Student: The target is a response regulatory domain-containing protein from Nitrospirota: MAEKILVVDDELLILSVIEKALSKEGYKIIKARNMEEFIISLRQAPFNMLITDVYMDWNTADGIISEVKEVSPSIKVLCMSGSADKSKKYPFIEKPFKISDLRKKVRDILDELS

The starting nanobody, numbered sequentially, is: QVQLVESGGGLVQAGGSLRLSCAASGSDVSHLNRGWYRQAPGKQRDFLAVIKPGGKAFYADSVKGRFTISRDNAKNTAYLQMNSLKVEDTAVYYCAASRRIALLFAYWGQGTQVTVSS

Backbone model:
């Protein structure tokens, strides 16, 4: 079964880049750019991984993670951050990022034993 | 134990307006998100609107600009003002209260029928 990844970011271009890059690796990508899309996307739970931007106008990264854990308690998390927003709680990737770095980070996190 | 009761539903002509109310009892719910969903026969419940404890509101694209969610924490009540109603807005309207913005594990009301006639 393809591993399923929920990607949350309010920038449509970023979502498209991530979807293209990760779909080529065999992942199933569910995108959410706003609150309505996020709510709809939860119907497709469970997920193996959540990739979320740290800052959005409708919720925080911690808020998004808490919502997703209700439907995927063992979710693996990757935060996307600008240099000023580095999270110490969760693995992160800094924007802008190389596709090769994204792919490696995702595989490493998914392969971690919980 | 929180109980939610919807009111204000009914029959209205297309182009008309209705205001739904959702009164909560049993506990203060000022710390919860308040939301509205609707369900037409044979369809899934569809998200309409949610308002956070701080008052910021978010809407489904299908109702943005026509519907307004609000809350009055002193009255433990949330409202849905529905303007420019269309026949396709005909559904049972449910209110909800939850710590989650997606209204997971929400308290739900029993629903109120809104019927829009052409």
């Amino acid at each position: 079964m393809a591993e399923k990844i929920l990607v949350v970011d309010d920038e449509l271009l970023i979502l498209s880049v991530i979807e293209k890059a990760l779909s080529k690796e065999g992942y199933k990508i569910i995108k959410a750019r706003n609150m309505e899309e996020f709510i709809i996307s939860l119907r497709q739970a469970p997920f193996n991984m959540l990739i979320t931007d740290v800052y959005m106008d409708w919720n925080t990264a911690d808020g998004i993670i808490s919502e997703v854990k209700e439907v995927s308690p063992s979710i693996k998390v990757l935060c996307m951050s600008g240099s000023a927003d580095k999270s110490k709680k969760y693995p992160f990737i800094e924007k802008p990022f190389k596709i090769s770095d994204l792919r490696k980070k995702v595989r490493d996190i998914l392969d971690e034993l919980s | 134990q929180v109980q939610l009761v919807e009111s204000g539903g009914g029959l209205v002509q297309a182009g008309g307006s209705l205001r739904l109310s959702c009164a909560a009892s049993g506990s203060d719910v000022s710390h919860l998100n308040r939301g509205w969903y609707r369900q037409a026969p044979g369809k899934q419940r569809d998200f309409l609107a949610v308002i956070k404890p701080g008052g910021k509101a978010f809407y489904a694209d299908s109702v943005k600009g026509r519907f307004t969610i609000s809350r009055d924490n002193a009255k433990n009540t949330a409202y849905l003002q529905m303007n420019s109603l269309k026949v396709e807005d005909t559904a049972v309207y449910y209110c909800a209260a939850s710590r989650r913005i997606a209204l997971l594990f929400a308290y739900w009301g029993q629903g109120t029928q809104v019927t829009v006639s052409s």

Tutor: Every structure and binding effect here is computed rather than measured.

Student: What happens to binding when the binder carries p.Arg100Asn and p.Ala102Glu?

Tutor: It probably deteriorates sharply, and no reliable pose emerges. In the starting CDR3 loop, Arg100 forms a salt bridge with target Glu70, and the Ala102 backbone hydrogen-bonds to target Glu67. Removing a positive charge and adding a negative one plausibly suits this acidic helix badly.

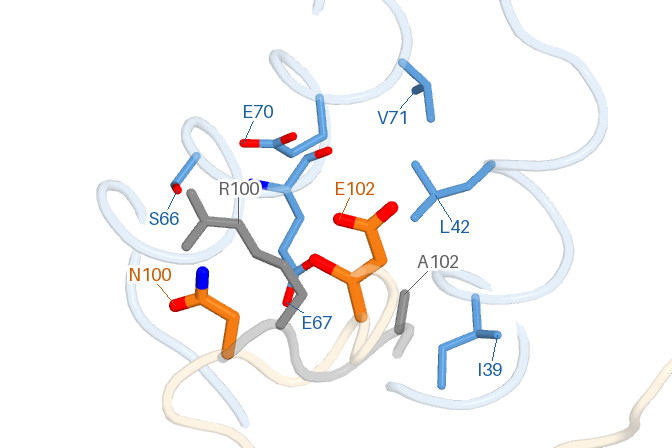
The swaps p.Arg100Asn and p.Ala102Glu near target Glu67 and Glu70, with old side chains gray, new ones orange and target residues blue. Dashes in these pictures mark polar contacts in a single prediction; the text follows the consensus of the predictions, so the two can differ.

Student: Would p.Arg100Leu, p.Ile101Phe and p.Phe105Ser hurt the binder's grip?

Tutor: No, they should improve it, and this becomes the working design. Leu100 gives up the salt bridge but still rests against the helix. Ile101 touches target Met35 and Glu67, whereas Phe101 also reaches Phe38, Trp58 and Asn59. Ser105 hydrogen-bonds to target Glu70 instead of leaning on it. The ring may fill a largely hydrophobic patch better, though no swap is isolated.

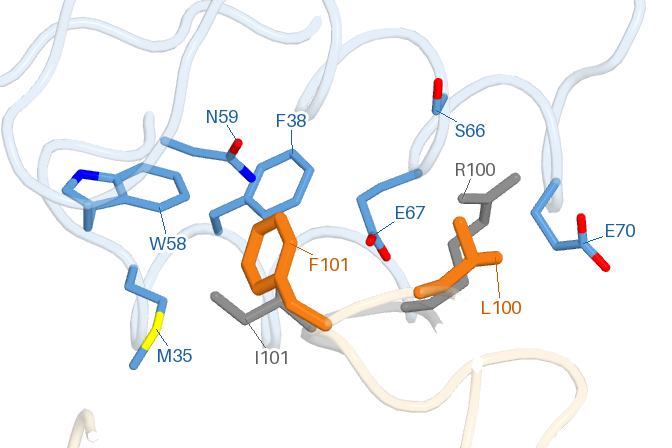
The swaps p.Ile101Phe and p.Arg100Leu with target Met35, Phe38, Trp58 and Glu67.

Student: Do p.Leu100Ser and p.Leu104His give better affinity than the working design has?

Tutor: No, predicted affinity is poorer. His104 keeps the leucine's contacts with target Leu42 and Glu70. Ser100 trades broad packing for a hydrogen bond to target Glu67, while binder Ala102 and Ser105 lose their hydrogen bonds. Serine may be too small to seat the loop.

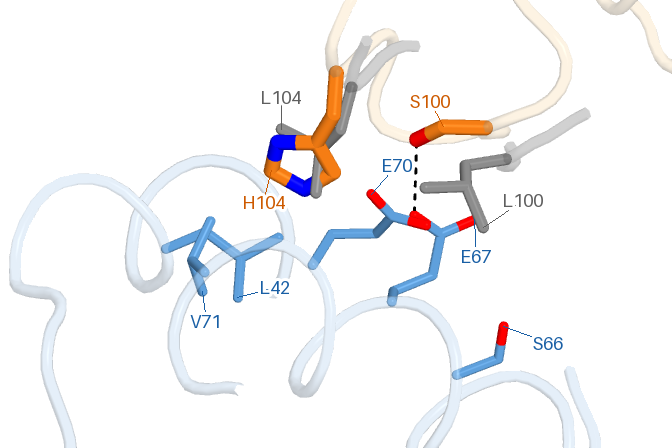
The swaps p.Leu100Ser and p.Leu104His with target Leu42, Glu67 and Glu70.

Student: Does the mutant with p.Lys52Phe and p.Leu100His bind less or more avidly?

Tutor: More avidly, by prediction, so it is the new working design. His100 both packs against target Glu67 and Glu70 and hydrogen-bonds to them, which leucine's side chain cannot do. In CDR2, position 52 exchanges a hydrogen bond to the target Trp58 backbone for nonpolar contact with target Met35. Either could account for the gain.

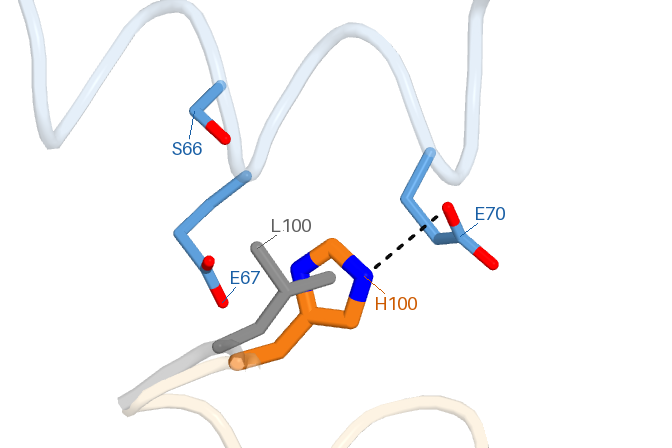
The swap p.Leu100His with target Ser66, Glu67 and Glu70.

Student: Pick the word for binding with p.Phe101Ser and p.Ala102Ser: stronger or weaker?

Tutor: Much weaker, in the model. Both serines hydrogen-bond to target Glu67, but position 101 stops packing against target Met35, Phe38 and Gly63. New polar bonds apparently cannot replace a buried ring.

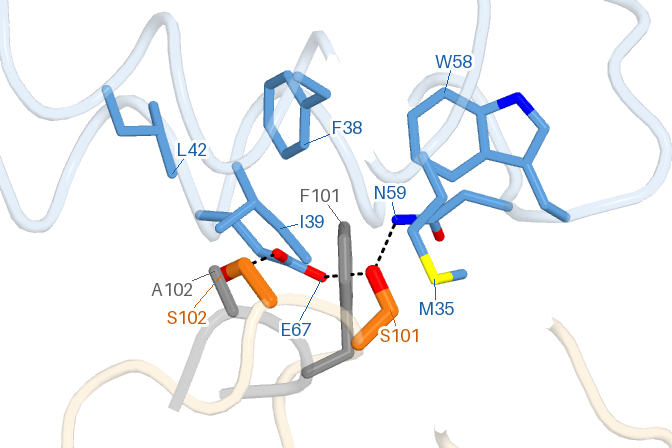
The swaps p.Phe101Ser and p.Ala102Ser with target Met35, Phe38, Asn59 and Glu67.

Student: What happens with p.Phe58Val, p.His100Glu and p.Ala102Val?

Tutor: Binding probably deteriorates badly, with no dependable pose. Glu100 would put an acid where histidine bonds to two target glutamates, so repulsion is a reasonable suspect. Val58 would also offer target Met35 and Trp58 less surface than the ring does.

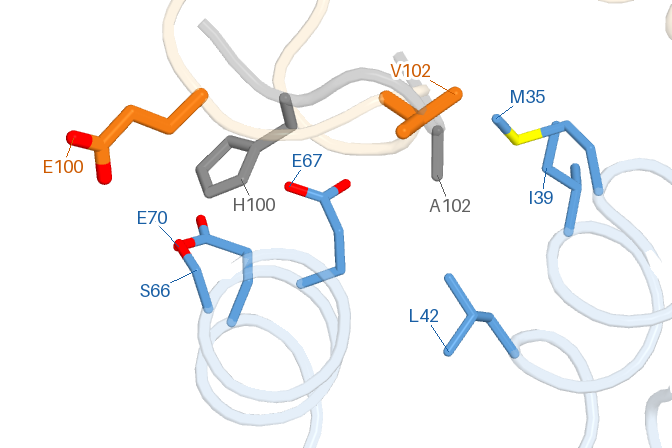
The swaps p.His100Glu and p.Ala102Val, laid onto the working design's pose, near target Ile39, Glu67 and Glu70.

Student: Would p.Phe52Arg, p.Phe58Gln and p.Phe101His hurt the grip?

Tutor: Yes, they are expected to weaken it greatly, and the pose is uncertain. All three phenylalanines touch target Met35, so polar replacements presumably strip away its hydrophobic surroundings.

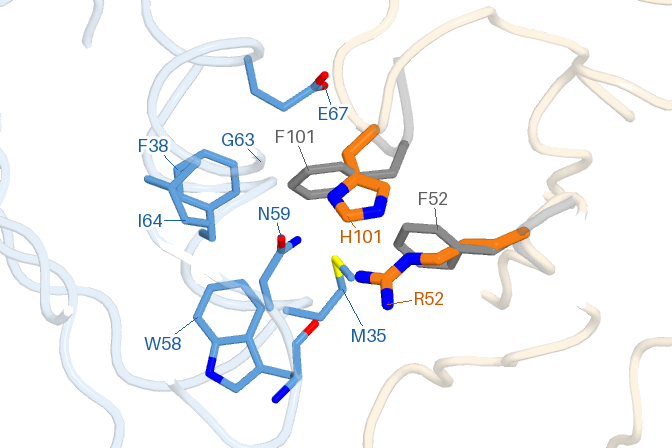
The swaps p.Phe101His and p.Phe52Arg, laid onto the working design's pose, near target Met35, Phe38 and Trp58.

Student: Do p.Phe52Arg, p.Phe58Val and p.Phe101Leu give better affinity?

Tutor: No, computed affinity is poorer, though less drastically. Arg52 leaves target Met35 and hydrogen-bonds to target Asn59 and the Trp58 backbone. Val58 keeps the ring's partners, but Leu101 packs only against Met35. Compared with the previous mutant, keeping 58 and 101 nonpolar seems to limit the damage.

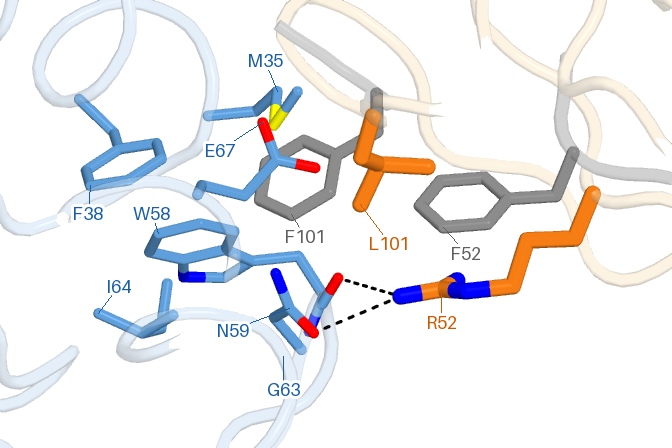
The swaps p.Phe101Leu and p.Phe52Arg with target Met35, Phe38, Trp58 and Asn59.

Student: Does the mutant with p.Phe58Leu and p.Ser105Thr bind less or more avidly?

Tutor: Far less avidly, the prediction says, without a trustworthy pose. Binder Phe58 lies against target Met35 and Trp58, while Ser105 now only grazes target Glu70. Losing the flat ring may matter, but the contacts don't explain so large a drop.

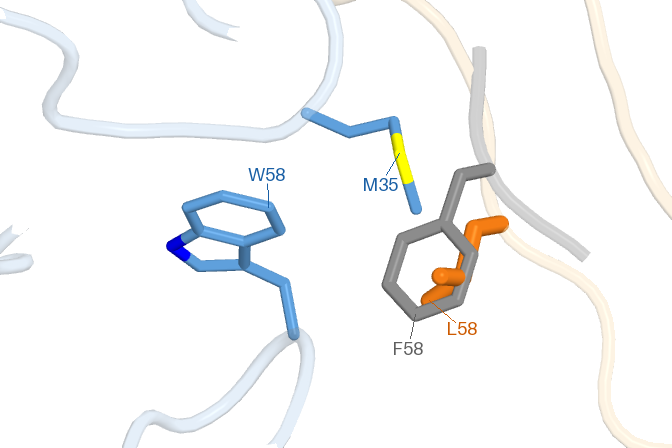
The swap p.Phe58Leu with target Met35 and Trp58.

Student: Stronger or weaker with p.Phe52Gly and p.Ser105Gly?

Tutor: Much weaker, as modelled. Neither glycine keeps a stable contact with the target. Ser105 has little to lose, so the missing Phe52 contact with target Met35 is the likelier cause, perhaps alongside floppier loops.

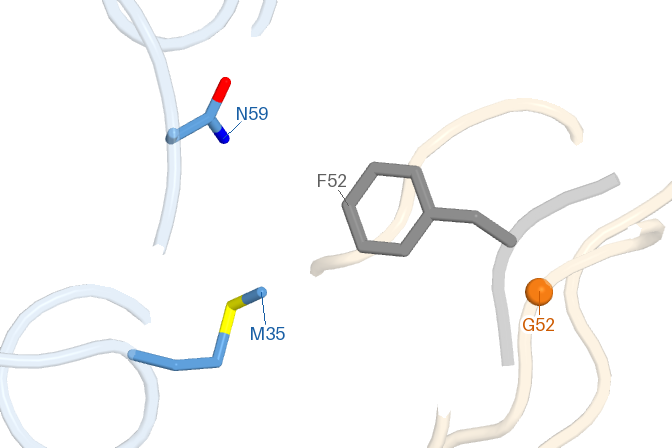
The swap p.Phe52Gly with target Met35 and Asn59.

Student: What happens with p.Lys56Tyr and p.Ala102Tyr?

Tutor: Binding probably deteriorates steeply, and no convincing pose appears. Binder Lys56 merely brushes target Asp57, but Ala102 sits close enough to bond to target Glu67 through its backbone. A tyrosine there may not fit.

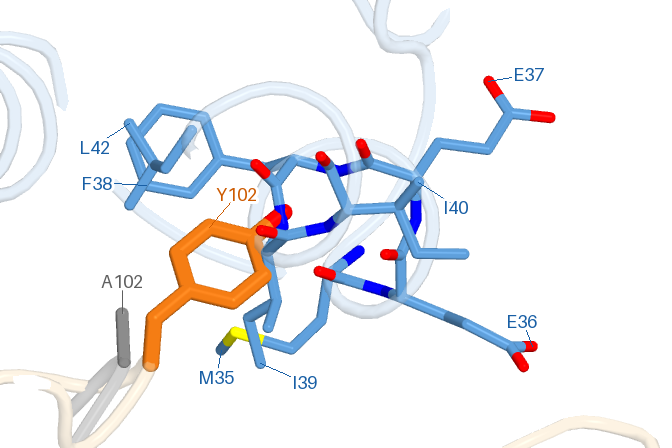
The swap p.Ala102Tyr, laid onto the working design's pose, near target Phe38, Ile39 and Leu42.

Student: Would p.His100Gly, p.Phe101Ile and p.Ala106Gly hurt the grip?

Tutor: Yes, they should weaken it severely. Gly100 loses the hydrogen bonds to target Glu67 and Glu70. Ile101 touches target Met35, Phe38 and Trp58, but no longer packs against Asn59, Gly63 or Glu67. Position 106 has no lasting contact either way.

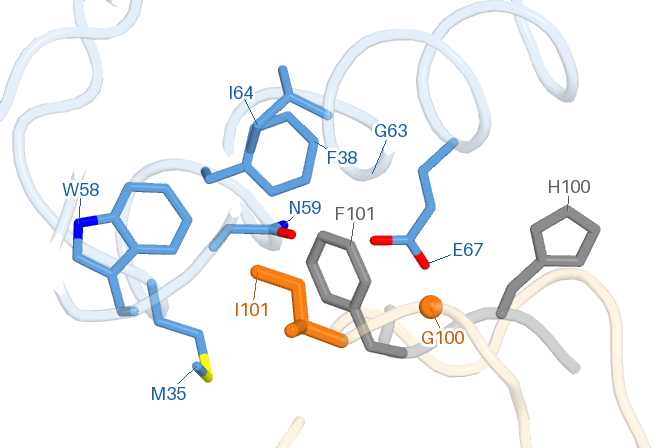
The swaps p.His100Gly and p.Phe101Ile with target Met35, Phe38, Trp58 and Glu67.

Student: Do p.His100Gly and p.Phe101Ile alone give better affinity than the working design has?

Tutor: No, predicted affinity is again far poorer. The same contacts vanish at both positions, and a new salt bridge from binder framework Asp46 to target Arg43 does not compensate. This pair is enough for the loss without the swap at 106.

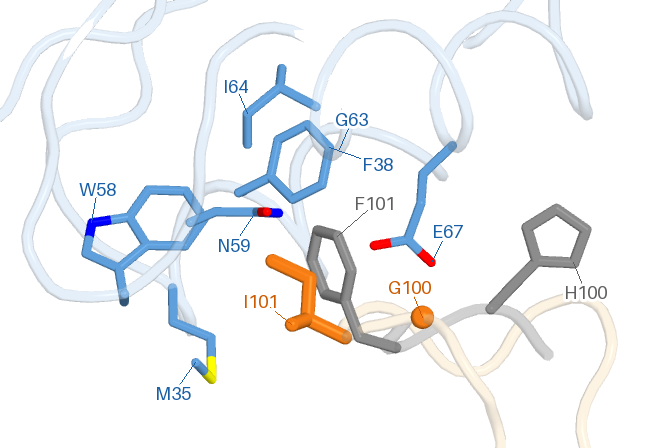
The swaps p.His100Gly and p.Phe101Ile with target Phe38, Asn59, Gly63 and Glu67.

Student: Does the mutant with p.Phe52Ile and p.Phe101Met bind less or more avidly?

Tutor: Much less avidly, by prediction. Ile52 loses hold of target Met35. Met101 keeps the backbone bond to target Glu67 but packs against Met35 alone. Hydrophobicity seems insufficient without the rings' shape and reach.

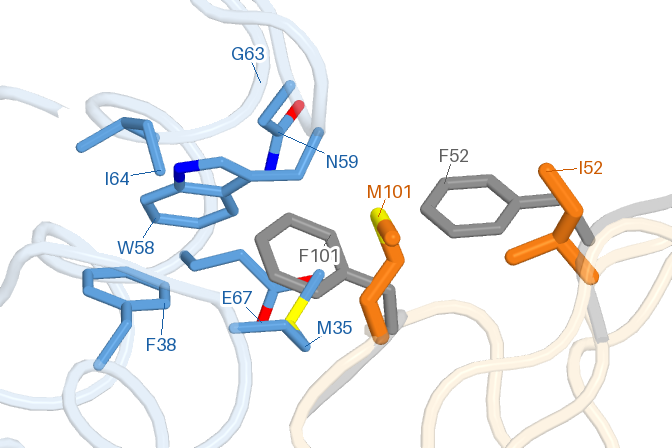
The swaps p.Phe52Ile and p.Phe101Met with target Met35, Phe38 and Glu67.

Student: Stronger or weaker with p.Phe58Trp and p.Phe101Val?

Tutor: Far weaker, in the model. The binder's new tryptophan adds contact with target Asp57, but Val101 packs only against target Met35, and binder Leu104 comes away from target Glu70 and Val71. The smaller residue at 101 may unseat CDR3, so the tryptophan is hard to judge.

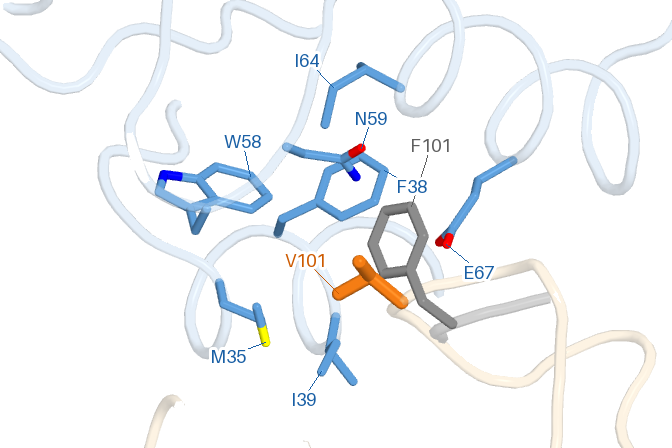
The swap p.Phe101Val with target Met35, Phe38 and Glu67.

Student: What happens with p.Phe58Tyr and p.Leu103Phe?

Tutor: Binding probably improves, and both swaps enter the working design. Tyr58 keeps the aromatic contact with target Met35 and Trp58, while position 103 has no consistent target contact before or after. Binder Val50 now touches target Met35, and Ala60 touches target Glu36. That suggests slightly closer seating, but doesn't reveal which swap helps.

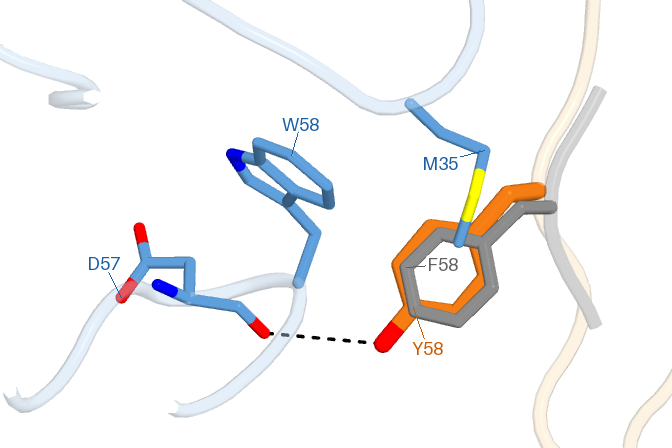
The swap p.Phe58Tyr with target Met35, Asp57 and Trp58.

Student: Would p.Val50Met and p.Phe101Lys hurt the grip?

Tutor: Yes, a large loss is predicted, with no credible pose. Val50 and Phe101 both meet target Met35. Lysine would bring a charge into that largely nonpolar patch, despite target Glu67 nearby, and the longer Met50 might crowd it.

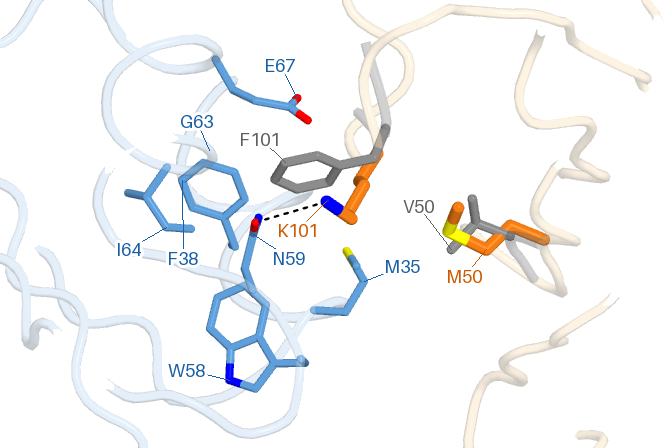
The swaps p.Val50Met and p.Phe101Lys with target Met35, Phe38 and Glu67.

Student: Do p.Phe52Ile and p.Tyr58Phe give better affinity?

Tutor: No, expected affinity is far poorer. Binder Phe58 keeps the tyrosine's partners, while Ile52 again fails to hold target Met35. Since phenylalanine at 58 serves in an earlier working design, suspicion falls mainly on position 52.

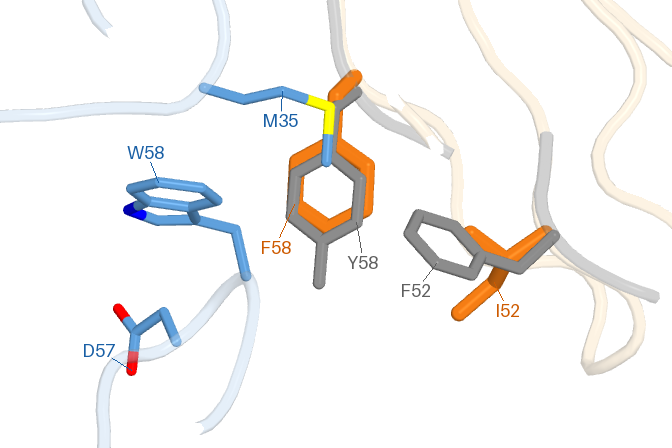
The swaps p.Phe52Ile and p.Tyr58Phe with target Met35, Asp57 and Trp58.

Student: Does the mutant with p.Lys56Arg and p.Leu104Val bind less or more avidly?

Tutor: About equally avidly, by prediction, so the working design stays. Arg56, like lysine, only skims target Asp57, and Val104 preserves the contacts with target Glu70 and Val71. These conservative swaps appear tolerated.

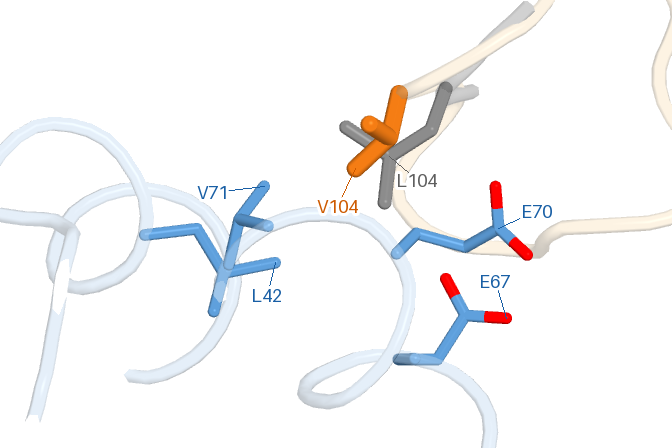
The swap p.Leu104Val with target Leu42, Glu70 and Val71.

Student: Which design is best overall?

Tutor: The one carrying p.Lys52Phe, p.Phe58Tyr, p.Arg100His, p.Ile101Phe, p.Leu103Phe and p.Phe105Ser. It is predicted to bind far better than the start, with a confidently modelled interface: QVQLVESGGGLVQAGGSLRLSCAASGSDVSHLNRGWYRQAPGKQRDFLAVIFPGGKAYYADSVKGRFTISRDNAKNTAYLQMNSLKVEDTAVYYCAASRHFAFLSAYWGQGTQVTVSS

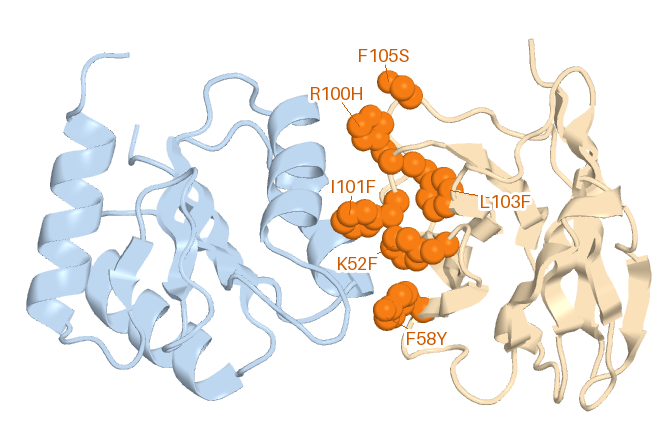
The whole final complex, with the target pale blue, the binder pale orange and side chains that differ from the start as orange spheres.

Student: What does this target want from a binder?

Tutor: The predictions favor aromatic rings around target Met35: phenylalanine at binder 52, tyrosine or phenylalanine at 58, and phenylalanine at 101, which also reaches target Phe38, Asn59 and Glu67. Against the acidic helix, they favor histidine at 100 to pack and hydrogen-bond, small alanine at 102, and leucine or valine at 104 beside target Val71. The binder's framework supports this, with Phe47 against target Glu36 and Ile39 and a backbone bond from Arg45 to target Arg43.

They disfavor acids near target Glu67 and Glu70, bulk at 102, glycine or serine at 100, and replacing the three rings with aliphatic or polar side chains. Because the swaps come in groups, each preference remains an inference.